# Fitting a nanobody to ribosomal protein uS11m

How does a binder cover a surface where oily side chains sit among charged ones? Burying hydrocarbon is generally favorable, but a charge that loses its water needs something in return. That is the problem posed by this site on small ribosomal subunit protein uS11m from leotiomyceta, where helices, strands and loops mix leucines with arginines, lysines and acidic residues.

The target sequence: MRGSPQSAIPSFDPAETEPYHLHVYTHKHNTHITLTKPDRNALISVSCGNIGFRKAGRGTYDAGYQLTAWVMNKINTTGLLPKIEDLELVYRGWGKGREAFTKALLGQEGRHIRGKITRVTDATRLKFGGTRSKRPRRL

The starting nanobody (VHH): QLQLVESGGGLVQAGGSLRLSCTASGSTWIMGWFRQGPGKEREFVAYIDVRDGSTYYADSVKGRFTISRDNAKNTLYLQMNSLKSEDTAVYYCAALYFENRRLNEVWGKGTRVTVSS

The predicted pose of the binder on its target:
Amino acid sequence: MRGSPQSAIPSFDPAETEPYHLHVYTHKHNTHITLTKPDRNALISVSCGNIGFRKAGRGTYDAGYQLTAWVMNKINTTGLLPKIEDLELVYRGWGKGREAFTKALLGQEGRHIRGKITRVTDATRLKFGGTRSKRPRRL
Amino acid sequence: QLQLVESGGGLVQAGGSLRLSCTASGSTWIMGWFRQGPGKEREFVAYIDVRDGSTYYADSVKGRFTISRDNAKNTLYLQMNSLKSEDTAVYYCAALYFENRRLNEVWGKGTRVTVSS
């Protein structure tokens, strides 16, 4: 068949069209960190409870920091780093884990993933928590 | 490459105050302070998120140190009050910023703070 150089089936490899995503979900009572492939399948999905924190302890800065360190080490020790060429960091929420993650990223703990990050997005929008968006009051 | 220039270090008596400054040559996302005392590893002191103004402090400095930023001057400040001998260190400004679509880290050369008894 004489067609365009882009023949009948385009590539469906998500790595060619979208980055990996590192989601940092933070809530008053917990922190959850998820690493997804470009096709949105989770490679790592872990919360403070999964690493041993219980009840109120799950919402603390220390719990968020320990979870962050655990995830950064897991990415390093499982051979994922060479596969991640483009990583989007996505923050969701304003819990203590967000502060902990950012501090780790600035320091030694984040040294291996820092250079992979090409975009930082705040996705704390009301789309996930409400039926419609509202204009925030200007303070 | 983004540049960071610290100033404001010096000799101060225990219980005294000192203000450090760090000027960035361009836009940043995160700016912060680390310190390295004699014979010790470098440790975190404080950071500020330039985009939303949120701050975080190490437990050892909470209530004594205040981090702030002058947006118009691209200048980070660390106000250090109630200084103790254990605060003696070289203080480094550090930042996270984007260059060539990649998140990068940059460090200043450091400014020395000596707290005498």

Residues are numbered sequentially along each chain, without an antibody numbering scheme. All structures here are computed, and every effect on binding is judged from those models rather than measured. Each candidate makes one substitution in the template, the best binder so far.

## Candidate 1: F98R

Does F98R give the target a stronger partner than the template? No, a far weaker one is predicted. Binder F98 rests against target I117, T118, R119 and V120, whereas the arginine variant cannot be placed reliably. A charged group is probably a poor replacement for a ring on this partly hydrophobic stretch.

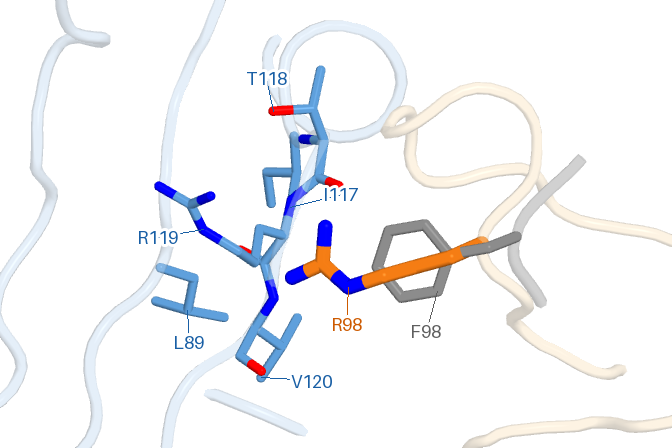
F98R laid onto the template's pose, with the old side chain gray, the new one orange, and target L89 and I117 through V120 blue. Only one of the repeated predictions is pictured each time, with dashes for its possible hydrogen bonds; the text follows the consensus of the predictions, so the two can differ.

## Candidate 2: L103S

Is predicted binding worse or better with L103S? Much worse. Binder L103 touches target L105, R114 and I117, and shares a backbone hydrogen bond with I117. With serine, no convincing complex emerges. Serine has the same backbone groups, so the likely loss is leucine's nonpolar bulk.

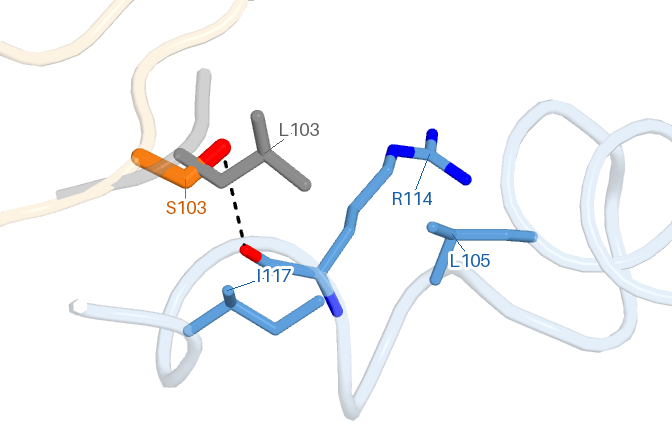
L103S beside target L105, R114 and I117.

## Candidate 3: R102Y

What happens to binding with R102Y? It stays about level in the model, and the template is kept. Binder R102 hydrogen-bonds to the target backbone at E85, G115 and K116 and leans on T118. Tyrosine keeps the E85 bond and T118 contact, bonds to D86 and lies against K116. The new interactions seem to offset those lost.

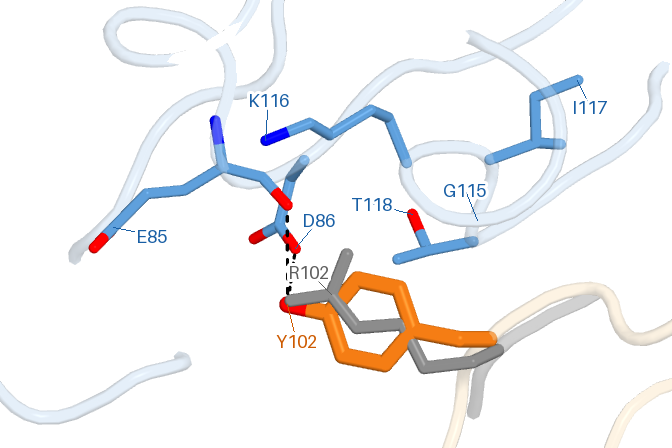
R102Y with target E85, D86 and G115 through T118.

## Candidate 4: A95F

How does A95F rank against the template? Far below it in predicted binding. Binder A95 only grazes target L106, and phenylalanine leaves the binding arrangement uncertain. The ring may be too large for this space, disturbing either the interface or the nanobody itself.

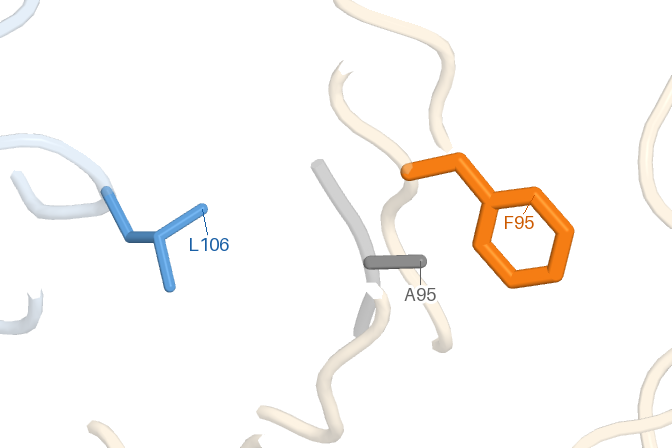
A95F near target L106.

## Candidate 5: R102Q

Does R102Q make a stronger partner for the target? No, a weaker one, by prediction. Of arginine's hydrogen bonds to the target backbone, glutamine retains the one to G115, losing E85 and K116 along with the T118 contact. It is polar, but apparently too small to span the same surface.

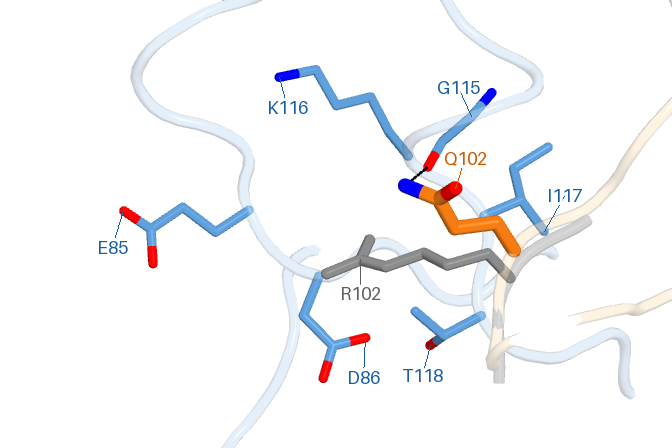
R102Q among target E85, D86 and G115 through T118.

## Candidate 6: F98I

Is binding expected to be worse or better with F98I? Far worse. The ring's contacts along target I117 through V120 give way to no dependable fit. Since isoleucine is also hydrophobic, greasiness alone seems insufficient, and phenylalanine's flat shape or reach probably matters.

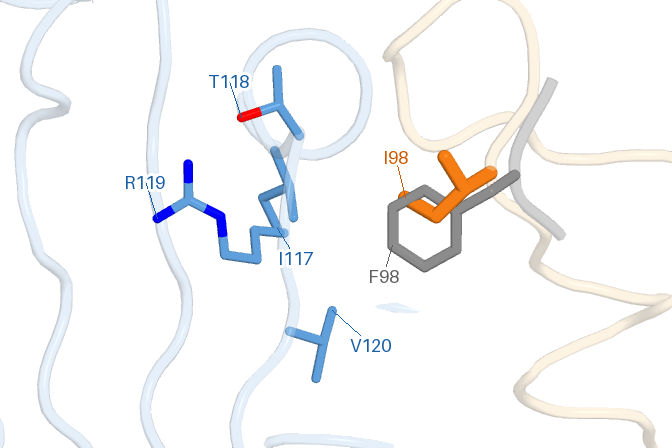
F98I alongside target I117, T118, R119 and V120.

## Candidate 7: L96T

What does L96T do to binding? Predicted binding drops sharply. Binder L96 nestles against target L105, L106 and R114, while the threonine variant finds no clear seat. A shorter side chain bearing a hydroxyl is plausibly a poor match for those leucines.

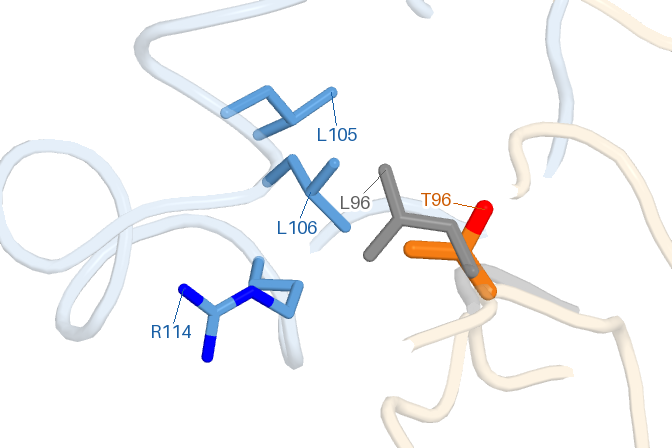
L96T overlaid on the template's pose, with target L105, L106 and R114.

## Candidate 8: F98Y

Where does F98Y stand relative to the template? Far below, according to the model. Tyrosine adds only a hydroxyl to the ring that lines target I117 through V120, yet the complex becomes uncertain. The hydroxyl may lack room or a hydrogen-bond partner, suggesting a position selective for both shape and polarity.

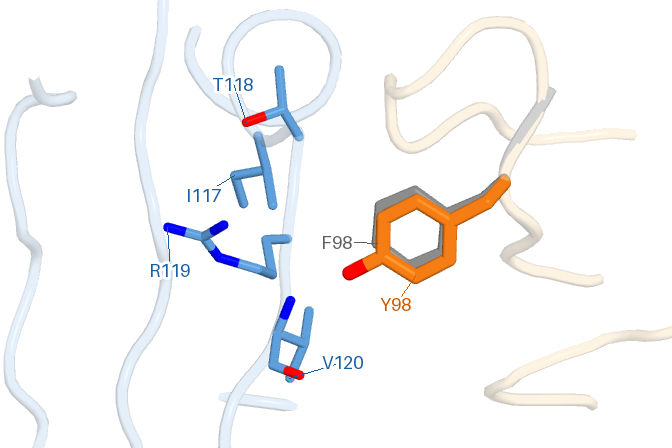
F98Y laid onto the template's pose, beside target I117 through V120.

## Candidate 9: R51E

Does the target get a stronger partner with R51E? No, the prediction is a much weaker one. Binder R51 makes only glancing contact with target V120, and the glutamate variant has no trustworthy placement. Charge reversal may be responsible, but that faint contact does not explain so large a loss.

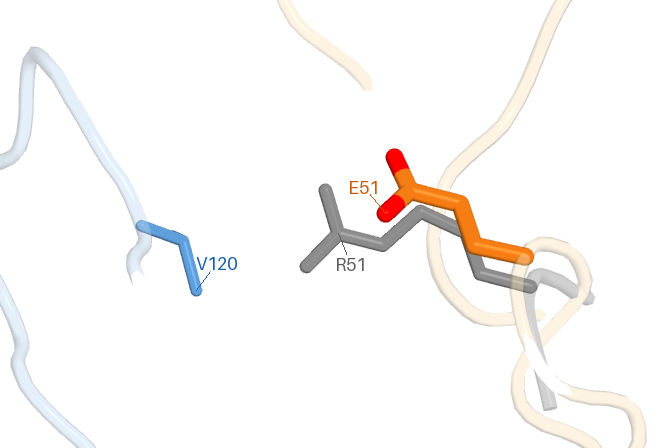
R51E near target V120.

## Candidate 10: G32A

Is modelled binding worse or better with G32A? Better, and this becomes the template. Binder G32 has no consistent target contact, while alanine's methyl just brushes target L106. Elsewhere, binder R51 gains a hydrogen bond to the backbone of target V120. Binder Y47 loses its bond to the backbone of target E99 and its contact with K103, and binder K62 approaches the like-charged target K96.

These mixed changes offer no single explanation. The methyl may fill a small gap, or steady the nanobody by replacing a flexible glycine.

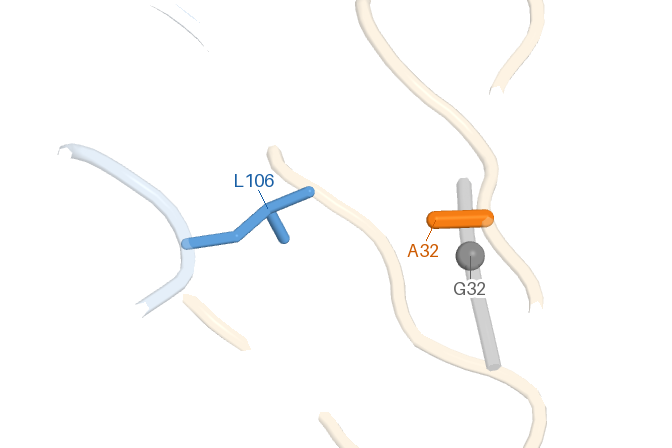
G32A beside target L106.

## Candidate 11: I30T

What happens when I30T is added to the new template? Computed binding falls steeply. Binder I30 touches target T102 here. Threonine touches both T102 and L106, and binder R102 gains a salt bridge to target D86. The contacts do not account for the decline, though burying a hydroxyl beside leucine could be costly.

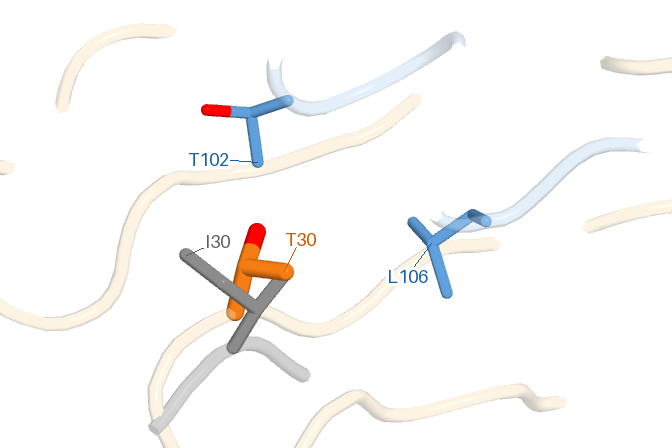
I30T with target T102 and L106.

## Candidate 12: L103R

How should L103R be ranked against the template? Far lower in predicted binding. Binder L103 lies against target R114 and I117 and pairs with the I117 backbone, but arginine yields no credible complex. Repulsion from R114 may contribute, although the serine result suggests that losing leucine's nonpolar fit is damaging in itself.

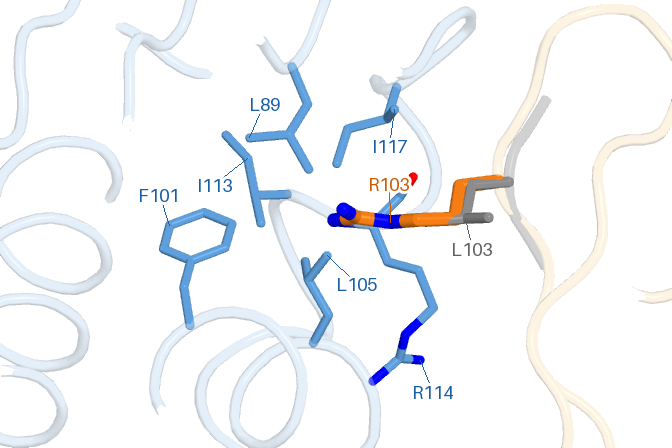
L103R overlaid on the template's pose, among target L89, F101, L105, I113, R114 and I117.

## Candidate 13: R102I

Is the R102I variant a stronger partner than the template? No, it is predicted to be far weaker. Arginine's bonds to the target backbone at E85, G115 and K116 give way to an unresolved binding arrangement. Unlike tyrosine or glutamine, isoleucine offers no side-chain hydrogen bonds, which may explain the heavier penalty.

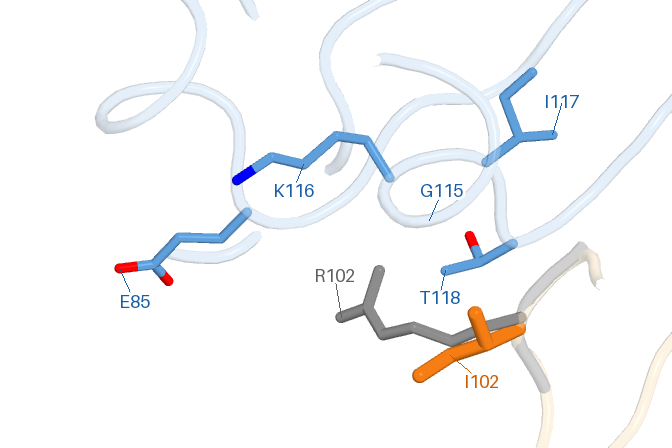
R102I with target E85 and G115 through T118.

## Candidate 14: W29I

Does W29I leave binding worse or better? Much worse, the model predicts. Binder W29 spans target Y91, L105 and V120, linking strand and helix surfaces. The isoleucine variant does not settle convincingly, probably because its smaller side chain cannot cover what the broad indole does.

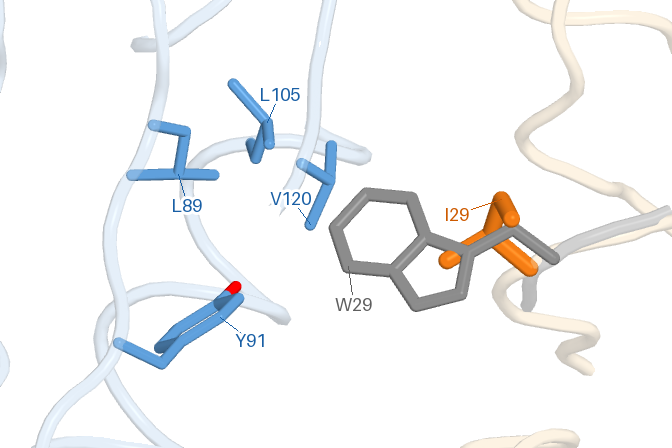
W29I facing target L89, Y91, L105 and V120.

## Candidate 15: L96V

What becomes of binding with L96V? It is predicted to decrease greatly. Leucine's contacts with target L105, L106 and R114 are replaced by no well-defined interface. Valine is nonpolar, but like threonine it is short and branches near the backbone, so reach and shape appear to matter here.

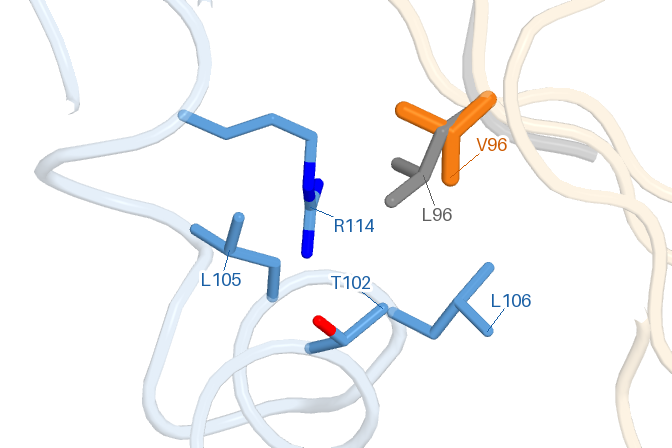
L96V laid onto the template's pose, with target T102, L105, L106 and R114.

## Candidate 16: E105L

Where does E105L rank against the template? Far above it in predicted binding, so it is carried forward. Binder E105 rests on target R114 and forms a salt bridge with it. Leucine gives up the bridge, keeps the packing and also reaches target L106.

Binder I30 and A32 now press against target L106 too. Binder Y47 trades contact with target E99 for K103, and binder K62 no longer sits near target K96. Enclosing the target leucine more fully seems to outweigh the salt bridge.

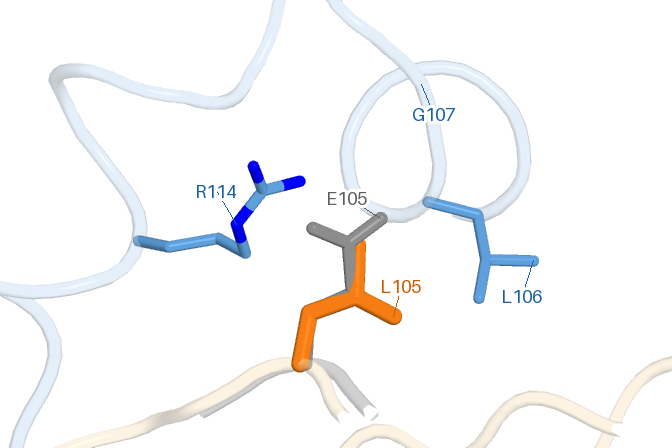
E105L beside target L106, G107 and R114.

## The best design

The top-ranked design is G32A+E105L, with predicted binding far better than the start and a confidently modelled interface.

Its sequence: QLQLVESGGGLVQAGGSLRLSCTASGSTWIMAWFRQGPGKEREFVAYIDVRDGSTYYADSVKGRFTISRDNAKNTLYLQMNSLKSEDTAVYYCAALYFENRRLNLVWGKGTRVTVSS

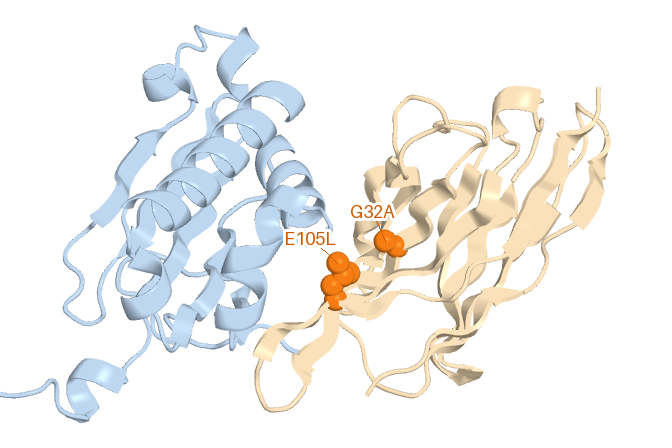
The final complex, with the target pale blue, the binder pale orange and the G32A+E105L side chains as orange spheres.

## What this target wants

The predictions favor a close hydrophobic fit around target L105 and L106. On the binder, that means leucine at 96 and 105, isoleucine at 30 and alanine over glycine at 32. Toward the neighboring strands and loop, they favor the binder's broad W29, the plain aromatic ring of F98, and L103 with its backbone hydrogen bond. Binder position 102 appears to need a long side chain capable of hydrogen bonding, with arginine and tyrosine scoring alike.

In the binder, the models argue against shortening the hydrophobic side chains or making them polar, adding a large ring at 95, and reversing the charge at 51. A charged target residue need not have a charged partner: beside target R114, they prefer a leucine that extends the nonpolar contact.